# Shaping a nanobody against a Peronosporaceae polyprotein

An aspartate in a loop between helices marks this site on a Peronosporaceae polyprotein, offering its backbone to a nanobody as a hydrogen-bonding partner. Every structure and binding outcome here is computed rather than measured.

Target: MTPRLHEFKMDAGTAMAKHLNAFDELVVGIQKLGEPVDEARQLVVLLNSLPAEYELISSIIENAKDITLTEVKEKLLKECERL

Starting nanobody: QVQLQESGGGLVQAGGSLRLSCAASGNLSSLKLAGWYRQAPGKERELVASITSRGSTNYADSVKGRFTISRDNAKNTVYLQMNSLKPEDTAVYYCAAARYDLGERYRRSPGFYDYWGQGTQVTVSS

Numbering runs sequentially along each chain, without an antibody scheme. The aspartate is target D66, beside a nonpolar patch of A40, L43, V44 and L47 with a charged rim. The nanobody reaches it mainly through CDR3. Each candidate is built on the reference, the best design so far, and only edits that improve on it carry forward.

## R99I, Y106T and F112W

What are these edits likely to do to binding? Likely diminish it greatly. Binder R99 hydrogen-bonds to target N48, Y106 lies against target A40, L43, D66 and I67, and F112 covers target A40 and V44. The candidate has no reliable pose. Threonine probably cannot fill the tyrosine's space, but any edit could be responsible.

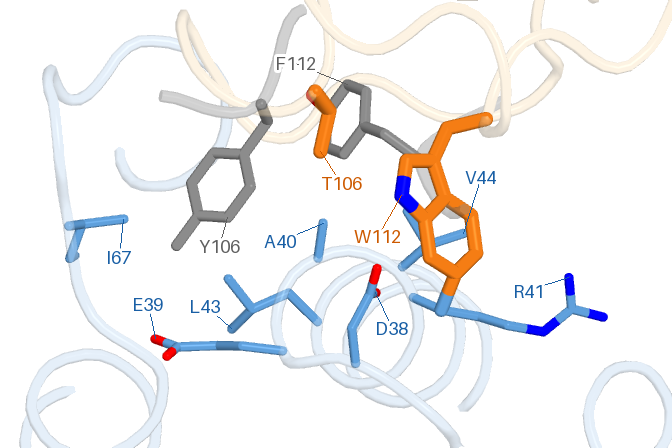
Y106T and F112W near target A40, L43, V44 and I67, with old side chains gray, new ones orange and target residues blue. Each close-up shows one of several predicted models, with close polar atoms joined by dashes; only those that persist from model to model count as bonds in the text.

## L31M, P110E and F112Y

What does this trio do to binding? It is predicted to impair it. Binder positions 31 and 110 make no lasting target contact before or after, and either ring at 112 covers target A40 and V44. The contacts leave the decline unexplained.

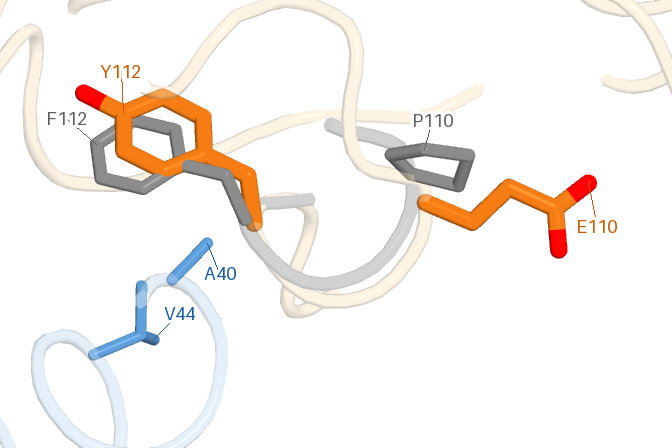
F112Y and P110E with target A40 and V44.

## R99N and Y100F

How does this pair alter recognition of the target? Predicted recognition is about unchanged. Binder N99 keeps the hydrogen bond to target N48. F100 still rests on target L47 and E62 and trades its bond to N48 for packing, suggesting that the tyrosine hydroxyl is dispensable.

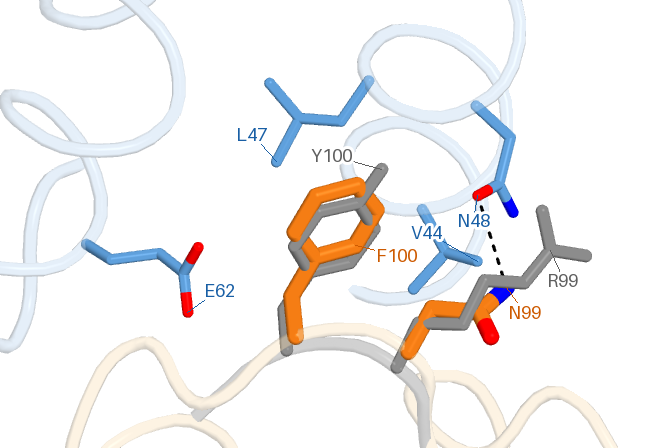
Y100F and R99N with target V44, L47, N48 and E62.

## F112Y and Y113N

Does this candidate gain or lose affinity? Neither, by prediction. Binder Y112 still covers target A40 and V44, and position 113 only grazes target R41 either way. Binder G111 and D114 lose their links to R41 while L102 gains packing on target L47, perhaps in compensation.

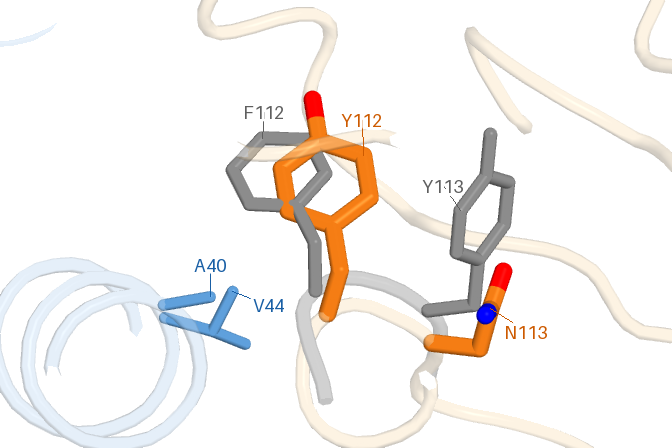
F112Y and Y113N with target A40 and V44.

## Y106R and Y113T

What is the likely effect of these two edits? Much weaker predicted binding, with no dependable pose. Binder Y113 merely brushes target R41, whereas Y106 lies on the nonpolar patch and bonds to the backbone of target I67. A flexible, charged arginine probably replaces that ring poorly, though it is not tested alone.

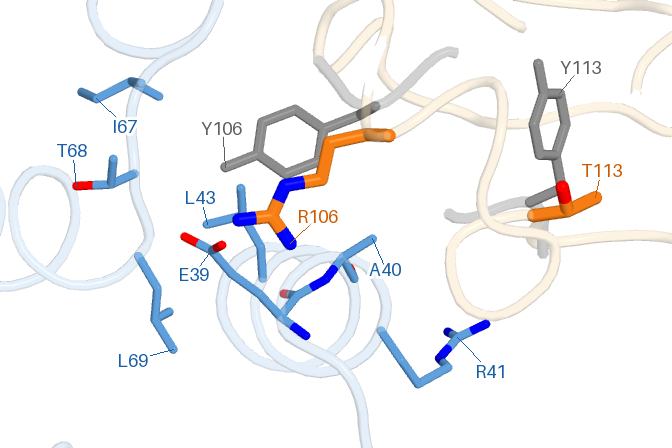
Y106R and Y113T laid onto the reference pose, near target A40, R41, L43 and I67.

## Y100F, E104P and F112V

What do these three do to binding? They enhance it in the prediction, and this candidate becomes the reference. Binder F100 stays on target L47 and E62 without the bond to N48. P104 gives up a backbone bond to target D66, and V112 only skims target A40 and V44. Meanwhile, the backbone of binder Y113 gains a bond to target R41.

Proline may stiffen the loop, and it removes a negative charge near target D66, but no single edit can take the credit.

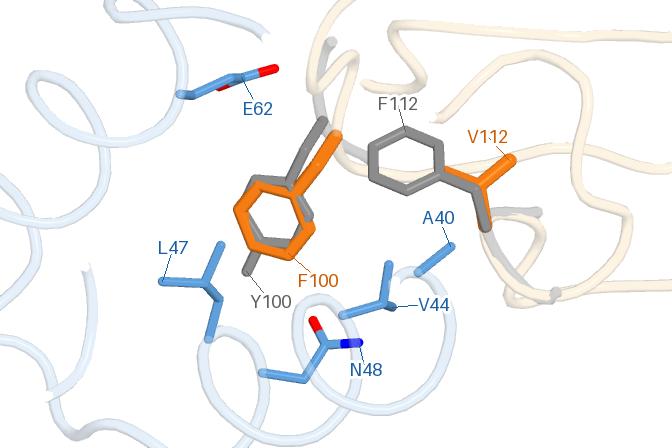
Y100F and F112V with target A40, V44, L47, N48 and E62.

## F100I and S109Q

How does recognition respond to this pair? It is predicted to improve, and both edits join the reference. Binder I100 keeps target E62 but leaves L47. Where S109 bonded to target D38, Q109 lies against D38 and A40 and bonds to the backbone of E39 and A40. Binder G111 also gains a backbone bond to target D38, while the salt bridge to target E62 passes from binder K32 to R99. Glutamine's longer reach plausibly suits the start of this helix, where backbone groups lack partners.

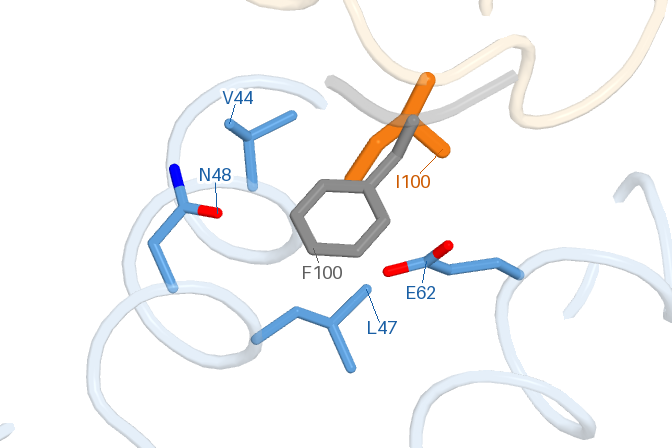
F100I with target V44, L47, N48 and E62.

## I100F and G111Y

Is affinity gained or lost here? Predicted affinity falls sharply. In the reference, binder I100 touches target E62 and the G111 backbone bonds to target D38 and R41. The candidate cannot be placed reliably. Since an earlier reference carried F100, suspicion falls on the tyrosine.

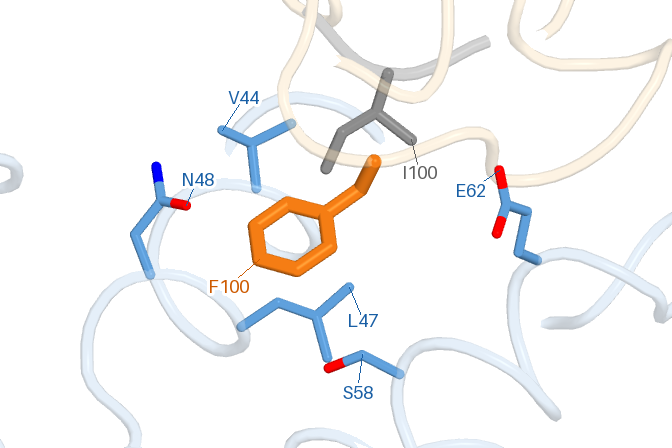
I100F with target V44, L47, N48, S58 and E62.

## A98G, I100F and G111Y

What is that pair likely to do alongside A98G? Likely diminish binding severely, again without a trustworthy pose. Binder A98 has no stable target contact, and any flexibility that glycine adds fails to rescue the other edits.

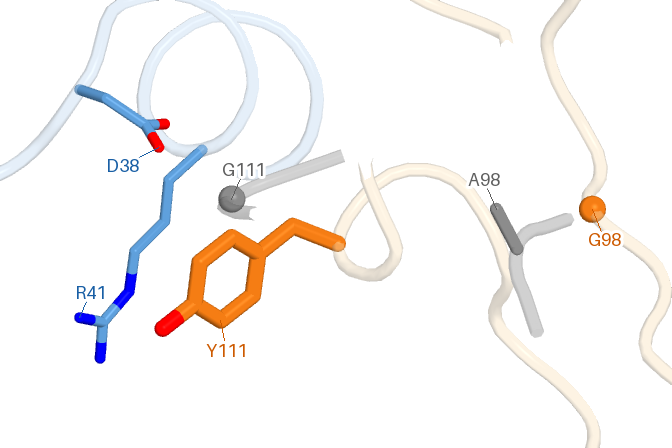
G111Y and A98G with target D38 and R41.

## G111Y

What does G111Y do by itself? It greatly impairs predicted binding, so this edit alone is enough to unsettle the pose. Glycine has no side chain and allows unusual backbone angles. Either property could let the binder's backbone reach target D38 and R41, an approach that a bulky ring probably blocks.

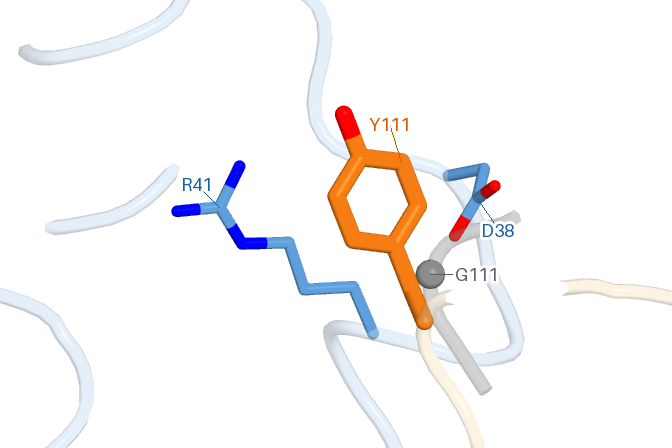
G111Y with target D38 and R41.

## I100F

How does I100F alone alter recognition? Modelled recognition stays about the same, and the reference keeps I100. The ring spreads beyond target E62 onto V44, L47 and N48, and nearby salt bridges rearrange, yet the extra contact brings no clear benefit. With these two side chains roughly equivalent, the earlier gain probably came from S109Q.

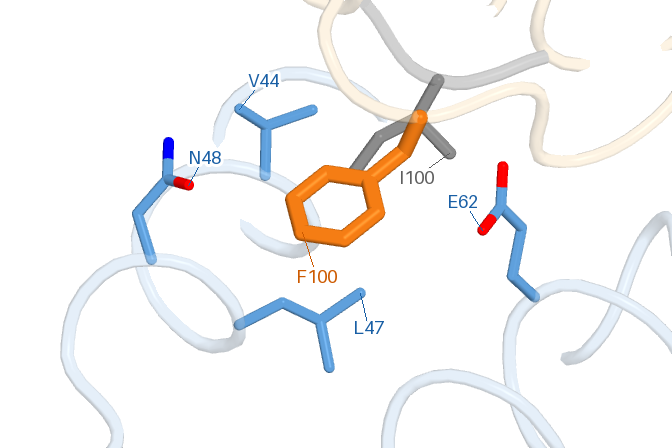
I100F with target V44, L47, N48 and E62.

## L102G, R105H and Q109P

Does this combination gain or lose affinity? It is expected to lose a great deal, and no credible pose emerges. Binder L102 sits on target A40 and L43 and pairs backbones with D66, R105 forms a salt bridge with target E39, and Q109 bonds to the start of the target helix. Glycine removes the nonpolar side chain, histidine is mostly uncharged, and proline cannot donate a hydrogen bond. Each could contribute.

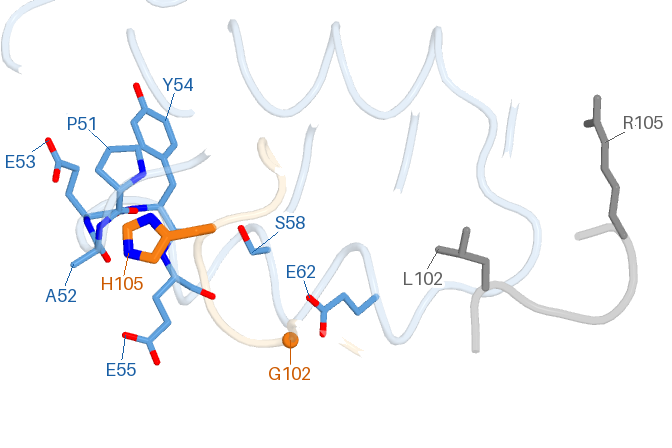
L102G and R105H laid onto the reference pose, with target residues including Y54, E55, S58 and E62.

## R107Y

What does R107Y do to binding? It enhances predicted binding and enters the reference. Neither side chain holds a steady contact with the target. Elsewhere, binder D101 gains packing on target K65, and R99 loses its links to target N48 and E62. These shifts do not clearly explain the gain, which may come indirectly through loop shape.

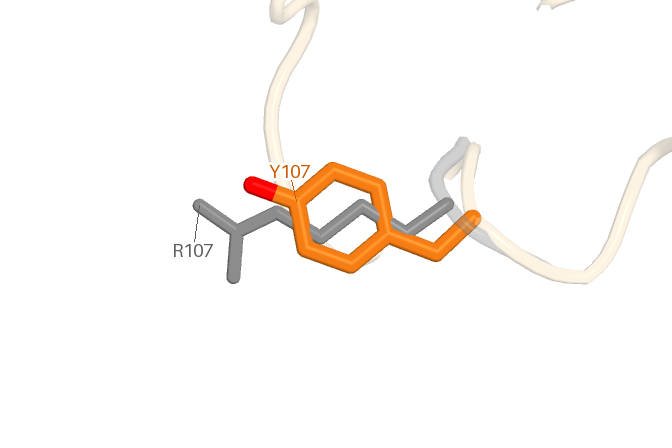
R107Y, with no target residue close enough to be drawn.

## L102V and G111W

How do these edits alter recognition? It worsens greatly in the prediction, leaving no reliable pose. Valine may fall short of target A40 and L43, which binder L102 reaches. Tryptophan probably obstructs the backbone's approach to target D38 and R41, as inferred for tyrosine, so the cost of L102V itself is unknown.

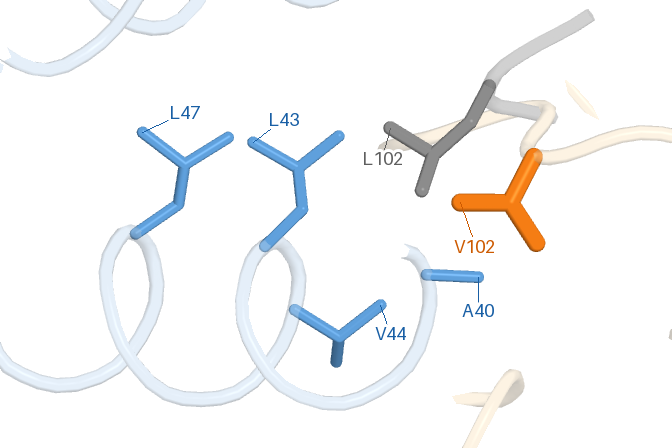
L102V with target A40, L43, V44 and L47.

## P104E, Q109S and V112L

Does affinity rise or fall with these three? Computed affinity falls steeply. Binder E104 regains its backbone bond to target D66, but S109 bonds only to target D38, giving up the backbone of E39 and A40. L112 just brushes the surface where V112 rested on target A40, and binder L102 also loses A40. A looser hold on this helix may explain the drop, perhaps along with a more flexible loop.

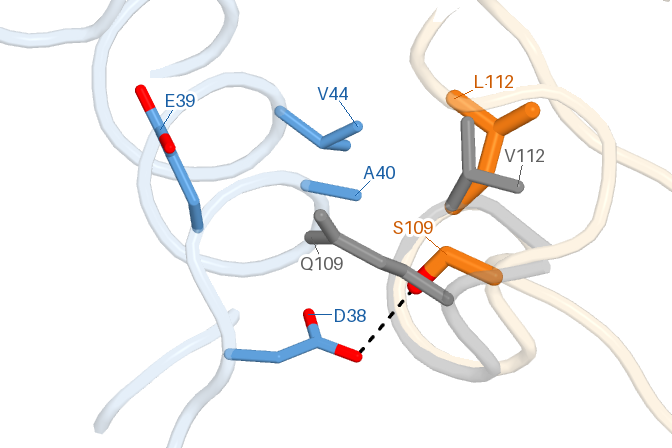
Q109S and V112L with target D38, E39, A40 and V44.

## L102F, P104A and G111F

What are these edits likely to do? Likely diminish binding drastically, with no convincing pose. A ring at binder position 102 may crowd target A40 and L43, and alanine removes proline's constraint near target D66. The effects are not separated, but the result matches every other aromatic replacement of binder G111.

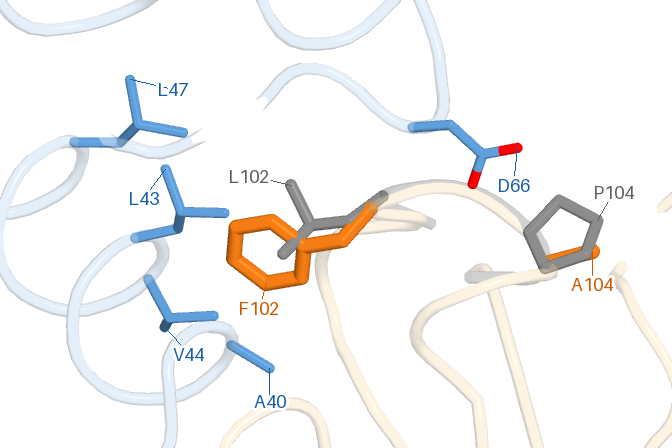
L102F and P104A laid onto the reference pose, near target A40, L43, V44, L47 and D66.

## Y100I, E104P, R107Y, S109Q and F112V together

The best design overall is the R107Y candidate, which carries these five changes from the start. It is predicted to bind far better than the starting nanobody, with a confidently modelled interface.

Final sequence: QVQLQESGGGLVQAGGSLRLSCAASGNLSSLKLAGWYRQAPGKERELVASITSRGSTNYADSVKGRFTISRDNAKNTVYLQMNSLKPEDTAVYYCAAARIDLGPRYYRQPGVYDYWGQGTQVTVSS

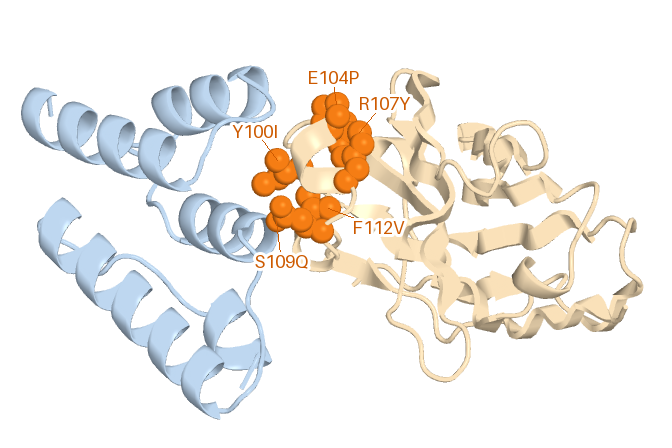
The whole final complex, with the target pale blue, the binder pale orange and the side chains that differ from the start as orange spheres.

So what does this target want from a binder? The predictions favor a CDR3 that covers the nonpolar patch and bonds to exposed backbone. Binder L102 and Y106 supply aliphatic and aromatic packing on target A40 and L43 and, with D101 and R105, hold the target loop from K65 to I67. A long polar side chain at binder position 109 reaches the backbone of target E39 and A40. Binder G111 brings its backbone to target D38 and R41, and the acidic binder D114 pairs with that arginine.

The predictions accept isoleucine or phenylalanine at binder position 100. They favor tyrosine at 107 for reasons the contacts leave open, and support P104 and V112 only as part of a group. Above all, they argue against an aromatic side chain at 111. Replacing L102 or Y106 also looks risky, although neither is ever edited alone.